# A nanobody against a Rhizobium YiiM-like helical protein

The starting design was a 122-residue nanobody set against the helices and an adjoining loop of a YiiM-like 3-alpha helix domain-containing protein from Rhizobium.

Target sequence: MTTLEELIDRTRLDLADESLGVRRSWEDMFRYTLKHYPKETPLDDFDVKLLEARFRASNMNPPVVDGYAKRWRDLLQRSTGV

Starting nanobody: QVQLQESGGGLVQAGGSLRLSCAASGNISSIYTMGWYRQAPGKERELVAGISLKGATYYADSVKGRFTISRDNAKNTVYLQMNSLKPEDTAVYYCAVGPRLGDGFLPERYYWGQGTQVTVSS

In silico complex, binder last:
């Protein structure tokens, strides 16, 4: 069972050749996500819709919430493909 | 489609070494990240080491200083040199390759090998 931490580490590897600005943008997303889901969370328990609601409740800018949600949905689809 | 061929697993005594190889073929233009994962009985699969197209590396803390990942881009092959092996390194090791993540759209899924058994006896 893959955890949120493993997905984050894989994503960091996949971004390793990108600019500092791109990498920081993704690190911000990870940091905000980890305020709501511990890094040990199994991916089966990671609910992007609930995360979106929690981001909105914290007054995060709606376009930012939408962007983070899209990134997480894409990462989850990518991590479960065979 | 990408095909992966793994080799180099086996049985080795503690303190010994093994070298894993994984050659990718097929639609290789979609390969950016190459790496090795492992799964021991009763444990979750974990990322052991990875390497980007330009040579940036990642190592799990448990293997730092003992394992070295490398790649030969002309052969589309990734290697894992495993030294100072411990019984705790016993697992099935999986090669994995994936496309560039990029700034905008996420591309296709990772491709996975069938795995190769590494057994380290005391």
């Amino acid at each position: 069972m893959t955890t949120l931490e493993e997905l984050i580490d894989r994503t960091r590897l996949d971004l390793a050749d990108e600019s500092l600005g791109v990498r920081r943008s993704w690190e911000d997303m990870f940091r905000y996500t980890l305020k709501h889901y511990p890094k040990e969370t199994p991916l089966d328990d990671f609910d992007v819709k609930l995360l979106e609601a929690r981001f909105r409740a914290s007054n995060m800018n709606p376009p930012v919430v939408d962007g983070y949600a899209k990134r997480w949905r894409d990462l989850l689809q990518r991590s479960t493909g065979v | 489609q990408v095909q992966l061929q793994e080799s180099g697993g086996g049985l080795v005594q503690a303190g010994g070494s093994l070298r894993l190889s994984c050659a990718a073929s097929g639609n290789i233009s979609s390969i950016y990240t190459m790496g090795w994962y492992r799964q021991a009985p009763g444990k979750e699969r974990e990322l052991v080491a990875g390497i980007s197209l330009k040579g940036a590396t990642y190592y799990a803390d448990s293997v730092k200083g003992r394992f070295t990942i490398s790649r030969d881009n002309a052969k589309n092959t990734v290697y894992l040199q495993m030294n100072s092996l411990k019984p705790e390194d016993t697992a099935v090791y999986y090669c994995a390759v994936g496309p560039r993540l990029g700034d905008g759209f996420l591309p296709e899924r990772y491709y996975w090998g069938q795995g190769t058994q590494v057994t380290v006896s005391s």

Every structure and outcome here was computed, and none was checked by experiment. Residues are numbered sequentially along each chain, without an antibody numbering scheme.

The nanobody's CDR1 and CDR2 loops gathered around the target's Leu13, Asp14 and Asp17. CDR3 reached across Leu15, Glu18 and Trp26 to the helix bearing Leu75 and Arg78, while framework Tyr37 rested against target Arg10. Each step below applied swaps to the current lead, initially this design. All swaps are in the nanobody, and the residues they contact belong to the target.

## The acidic patch and its surroundings

The first step was Gly50Asp/Ser52Asn/Arg100Met/Tyr110His. In CDR2, Gly50 had grazed Leu13 and Ser52 had hydrogen-bonded to Asp17. In CDR3, Arg100 had formed a salt bridge with Glu18, and Tyr110 had lain against Arg10, Asp14 and Arg78, hydrogen-bonding to Asp14. The variant was disfavored by the calculation and could not be placed reliably. Several polar contacts were disturbed together, so no single swap could be blamed.

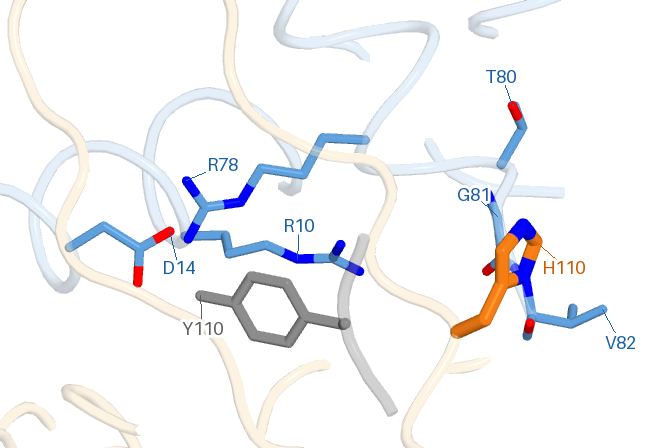
Tyr110His laid onto the earlier pose near Arg10, Asp14 and Arg78, with the old side chain gray, the new one orange and target residues blue. In every panel, a dashed line is a polar contact in that particular model; the text follows the consensus of the predictions, so the two can differ.

Gly50Leu/Arg100Leu replaced the same glycine beside Leu13 and the arginine paired with Glu18. It came out far behind in the prediction, with no dependable pose. Leucine cannot form a salt bridge and needs much more room than glycine, and either could have mattered.

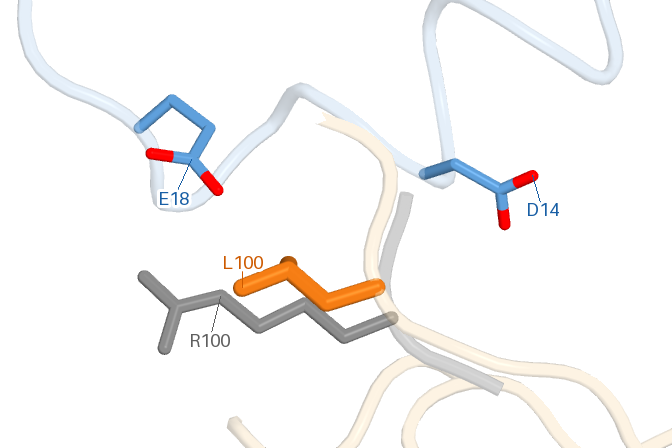
Arg100Leu beside target Asp14 and Glu18.

Next came Leu53Phe/Tyr58Thr/Asp103Asn/Leu106Phe. In CDR2, Leu53 had brushed Asp17 and Tyr58 had rested on Asp9; in CDR3, Asp103 had skimmed Val22 and Leu106 had contacted Asp74 and Leu75. The prediction was essentially level, and the lead stayed. Phe106 added contacts with Trp26 and Arg78, Phe53 made a backbone hydrogen bond to Asp17, and Thr58 met Leu13. Asn103 had no lasting partner, and Tyr110 no longer nestled against Asp14, so gains and losses may have cancelled.

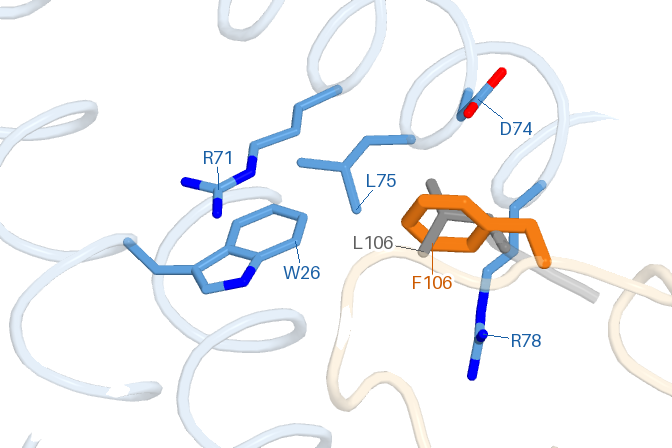
Leu106Phe among target Trp26, Asp74, Leu75 and Arg78.

Tyr58Lys alone exchanged the ring lying on Asp9 for a positive charge. It underperformed in silico, and its placement was uncertain. A flexible lysine was apparently a poor substitute for tyrosine, even beside an acid.

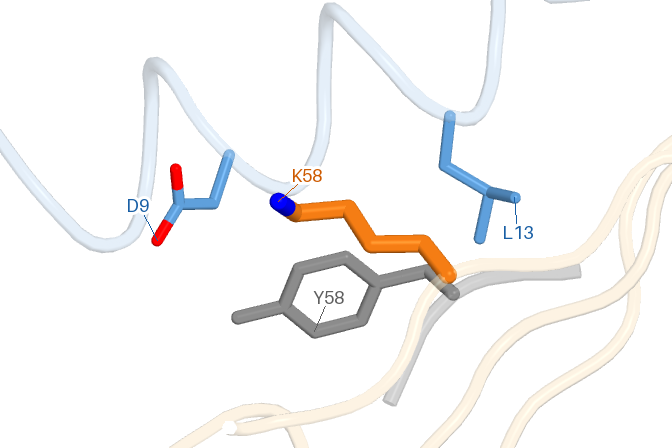
Tyr58Lys near target Asp9 and Leu13.

## CDR3 and the contacts around Asp17

The following step was Tyr32Arg/Pro99Arg/Phe105Ile/Pro107Leu. CDR1's Tyr32 had leaned on Asp17 and hydrogen-bonded to it. In CDR3, Pro99 had made a backbone hydrogen bond to Arg78, Phe105 had contacted Lys70, and Pro107 had grazed Arg78. This combination was favored by the calculation and became the current lead.

The contacts did little to explain why. Arg32, Ile105 and Leu107 only brushed Asp17, Val22 and Arg78, respectively, and Arg99 had no steady partner. Framework Leu47 gained Arg10, but Leu101, Arg109 and Tyr110 each lost a packing contact. Removing two prolines may have let CDR3 settle differently, though no swap was tested separately.

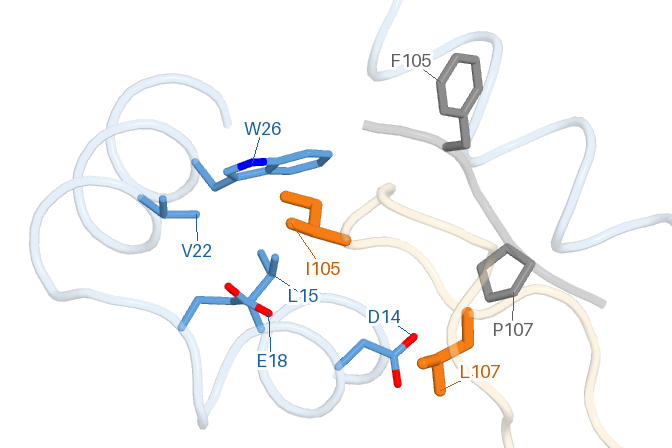
Phe105Ile and Pro107Leu near target Leu15, Val22 and Trp26, with the old binder laid onto the new pose.

Leu53Arg/Lys54Gly/Ala56Ser/Tyr58Lys altered CDR2. In the current lead, the backbones of Leu53 and Lys54 had hydrogen-bonded to Asp17, with Lys54 also lying against it. Ala56 had skimmed Leu13 and Ala16, and Tyr58 had covered Asp9 and Leu13. The variant came out behind in the prediction.

Its pose shifted, bringing Leu107 to Trp26 and taking Leu47 off Arg10. Both backbone bonds survived, and Lys58 formed a salt bridge with Asp9. That bridge apparently did not offset the packing lost at positions 54 and 58.

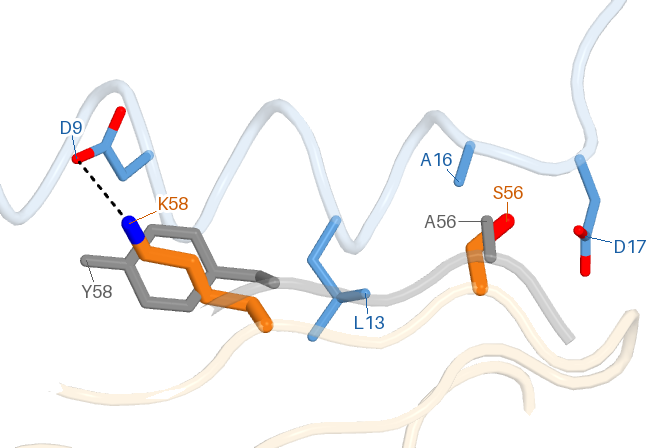
Tyr58Lys and Ala56Ser alongside target Asp9, Leu13, Ala16 and Asp17.

Ser52Asp/Leu106Ser changed the serine bonded to Asp17 and a leucine that now sat against Trp26 and Leu75. The calculation strongly disfavored it and gave no trustworthy pose. Aspartate would probably repel Asp17, and serine offers little to a hydrophobic surface, but the two effects were not separated.

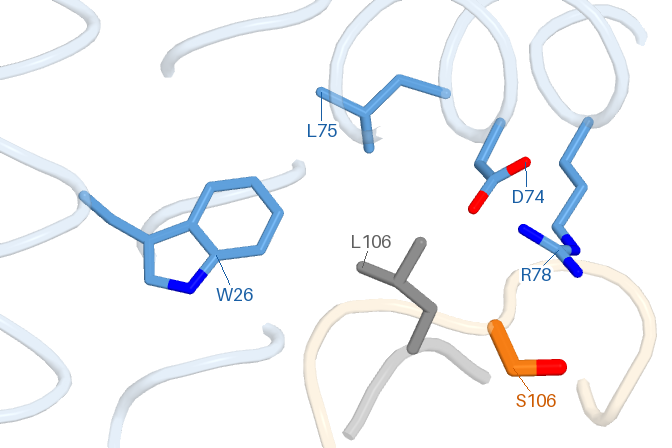
Leu106Ser near target Trp26, Leu75 and Arg78.

Ile105His replaced a CDR3 residue in only glancing contact with Val22. The calculation showed no real preference, and the lead was kept. His105 merely brushed Lys70, suggesting that this position contributed little in that pose.

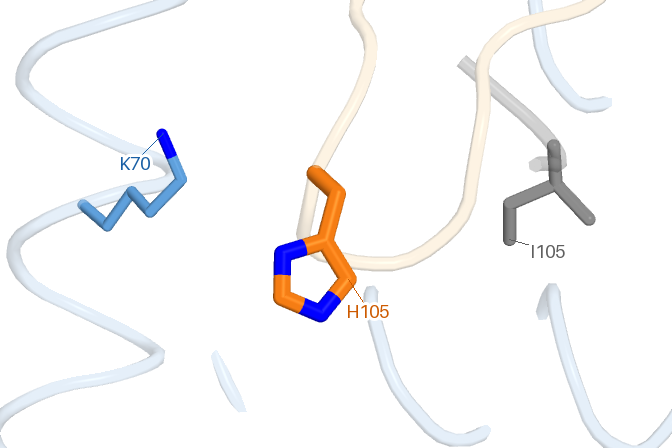
Ile105His near target Lys70, with the old binder laid onto the new pose.

Ser52Tyr put an aromatic ring in place of the small side chain hydrogen-bonded to Asp17. It underperformed badly in silico, leaving the pose unresolved. Tyrosine also has a hydroxyl, but carries it much farther from the backbone, probably too far for this site.

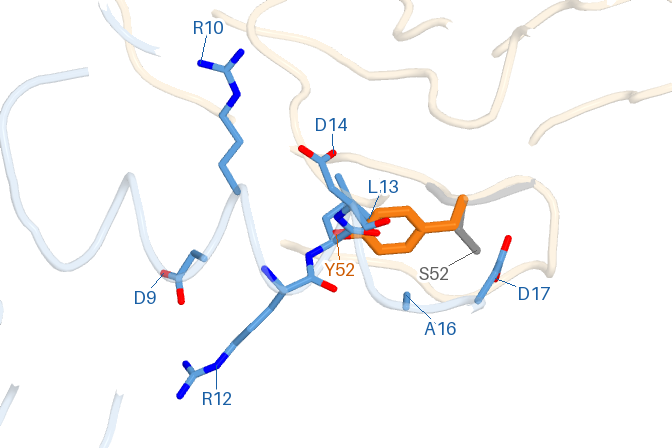
Ser52Tyr laid onto the earlier pose near target Leu13, Ala16 and Asp17.

Ser52His tried a smaller ring at the same Asp17 contact. It too fell far behind in the prediction, without a reliable placement. Histidine can donate a hydrogen bond, so these two single swaps suggested that size and geometry mattered as well as bonding ability.

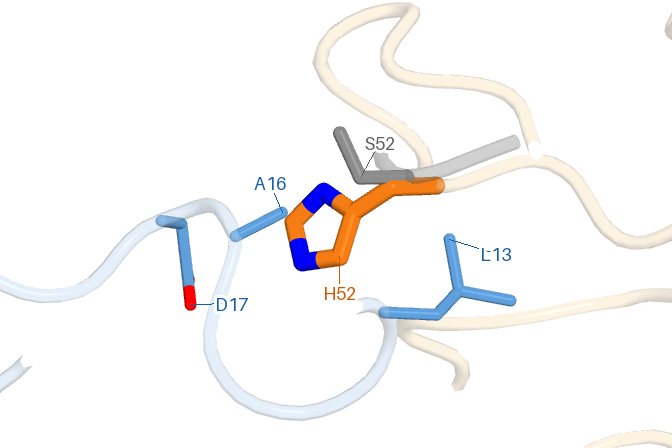
Ser52His beside target Leu13, Ala16 and Asp17.

Lys54Tyr/Ile105His changed the lysine lying against Asp17 and the isoleucine skimming Val22. The pair was disfavored by the calculation, and no clear pose emerged. Since Ile105His alone had been neutral, Lys54Tyr was the likelier cause. Lysine's positive charge may suit this acidic loop.

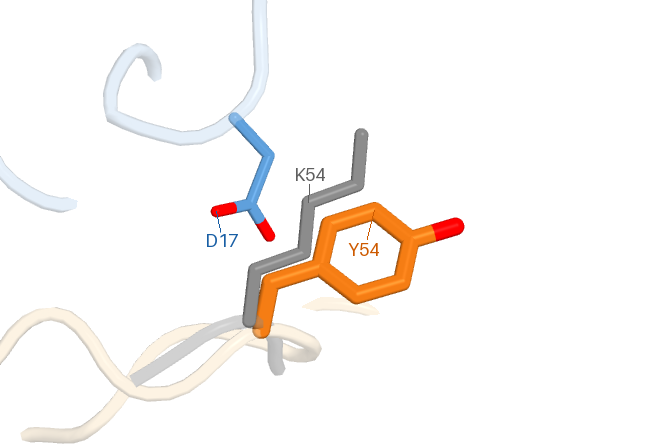
Lys54Tyr beside target Asp17.

## The surface around Asp14 and Arg78

In Thr33Val/Ile105Phe/Leu107Ser/Glu108Tyr, the CDR1 threonine had touched Leu13 and hydrogen-bonded to Asp14. Of the CDR3 residues, Ile105 had grazed Val22, and Leu107 and Glu108 had grazed Arg78. The variant finished about even in silico and was not carried forward. Val33 kept Leu13 but lacked the hydroxyl for Asp14, and Ser107 had no stable contact. New packing, of Phe105 against Leu15 and Trp26 and of Tyr108 against Asp14, may have compensated.

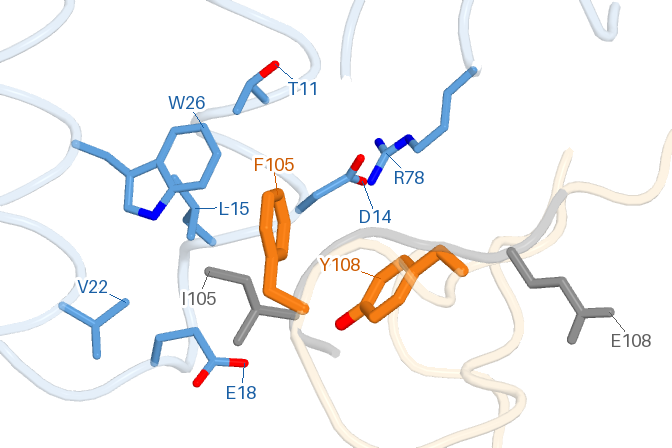
Ile105Phe and Glu108Tyr among target Asp14, Leu15, Trp26 and Arg78.

Thr33Met/Ser52Asn/Leu53Arg/Arg100Asn altered four residues with polar contacts: Thr33 to Asp14, Ser52 and the Leu53 backbone to Asp17, and Arg100 to Glu18. It came out far behind in the prediction and could not be positioned with confidence. The result fitted a dependence on this acidic patch without singling out one swap.

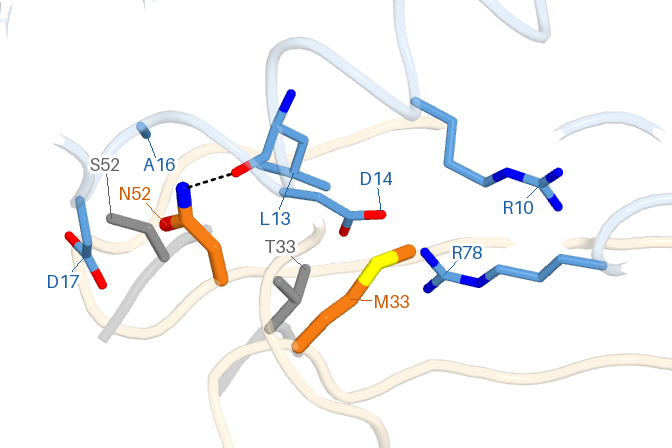
Ser52Asn and Thr33Met near target Leu13, Asp14 and Asp17.

Glu108Pro replaced a CDR3 glutamate that had only just reached Arg78. It outperformed the current lead in silico and took its place. The pose shifted: Pro108 settled against Asp14, Asp103 formed a salt bridge with Arg78, Ile105 also met Arg78, and framework Glu44 touched Met1. Proline may have braced the loop while removing a negative charge near Asp14. Tyr108 had reached that aspartate too, consistent with room for an uncharged side chain there.

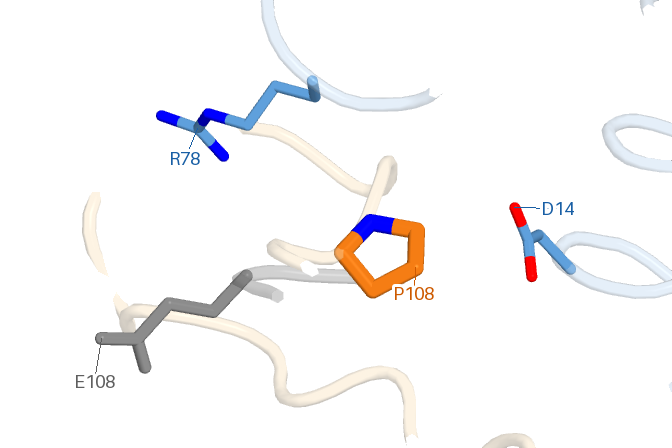
Glu108Pro with target Asp14 and Arg78.

Ser30Gly/Asp103Val changed a CDR1 serine with no steady target contact and the aspartate newly paired with Arg78. The calculation favored this variant, and it became the current lead. Neither new residue held a contact, and Leu101 and Ile105 left Arg78. However, Leu107 moved against Arg78, Tyr37 hydrogen-bonded to Arg10, and Arg100 bonded to the backbone of Asp14. The benefit was probably indirect and could not be assigned to either swap.

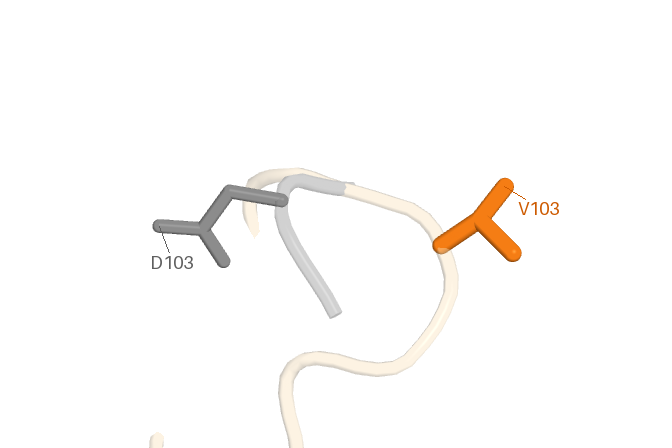
Asp103Val, with the old binder laid onto the new pose and no target residue close enough to be drawn.

Leu106Gly removed a CDR3 side chain that by then lay against Leu15 and Glu18. It underperformed in silico, and the lead stood. Gly106 made no lasting contact, although Leu107 reached Leu15. Arg32 lost the salt bridge with Asp17 that it had in the lead, and the new hydrogen bonds from Tyr37 and Arg100 disappeared. Bulk at position 106 therefore seemed to support distant contacts, consistent with the earlier tolerance of phenylalanine.

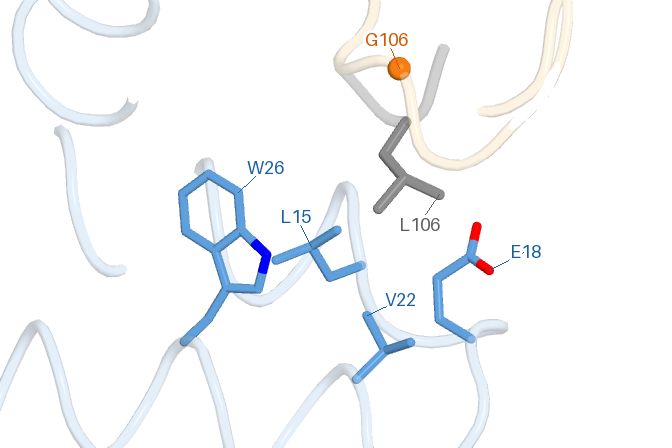
Leu106Gly near target Leu15, Glu18, Val22 and Trp26.

## The assembled interface

The best design carried Ser30Gly/Tyr32Arg/Pro99Arg/Asp103Val/Phe105Ile/Pro107Leu/Glu108Pro. It came out far ahead of the start in the prediction, with a confidently modelled interface.

Final nanobody: QVQLQESGGGLVQAGGSLRLSCAASGNISGIRTMGWYRQAPGKERELVAGISLKGATYYADSVKGRFTISRDNAKNTVYLQMNSLKPEDTAVYYCAVGRRLGVGILLPRYYWGQGTQVTVSS

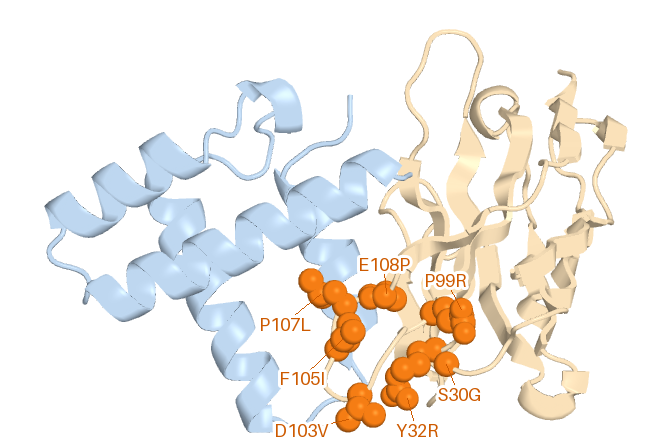
The final complex, with the target pale blue, the binder pale orange and side chains that differ from the start as orange spheres.

The predictions favored a binder that met the target's acidic patch with well-placed hydrogen-bond donors and positive charges. Target Asp17 was held by the nanobody's small Ser52, by Arg32 and by the backbones of Leu53 and Lys54. Target Asp14 took hydrogen bonds from Thr33, Tyr110 and, through its backbone, Arg100, which also paired with Glu18. Along the same helix, the binder's Tyr58 met Asp9, and its Tyr37 and Leu47 met Arg10.

In CDR3, the calculations preferred substantial hydrophobic side chains and a proline: Leu106 against target Leu15 and Glu18, Leu107 against Trp26, Leu75 and Arg78, and Pro108 against Asp14. Position 105 was more permissive. The predictions argued against rings at position 52, lysine at 58 and glycine at 106, and less directly against replacing Lys54 or Arg100. A salt bridge alone was no guide, since one variant gained a bridge and fell behind while another lost one and came out ahead.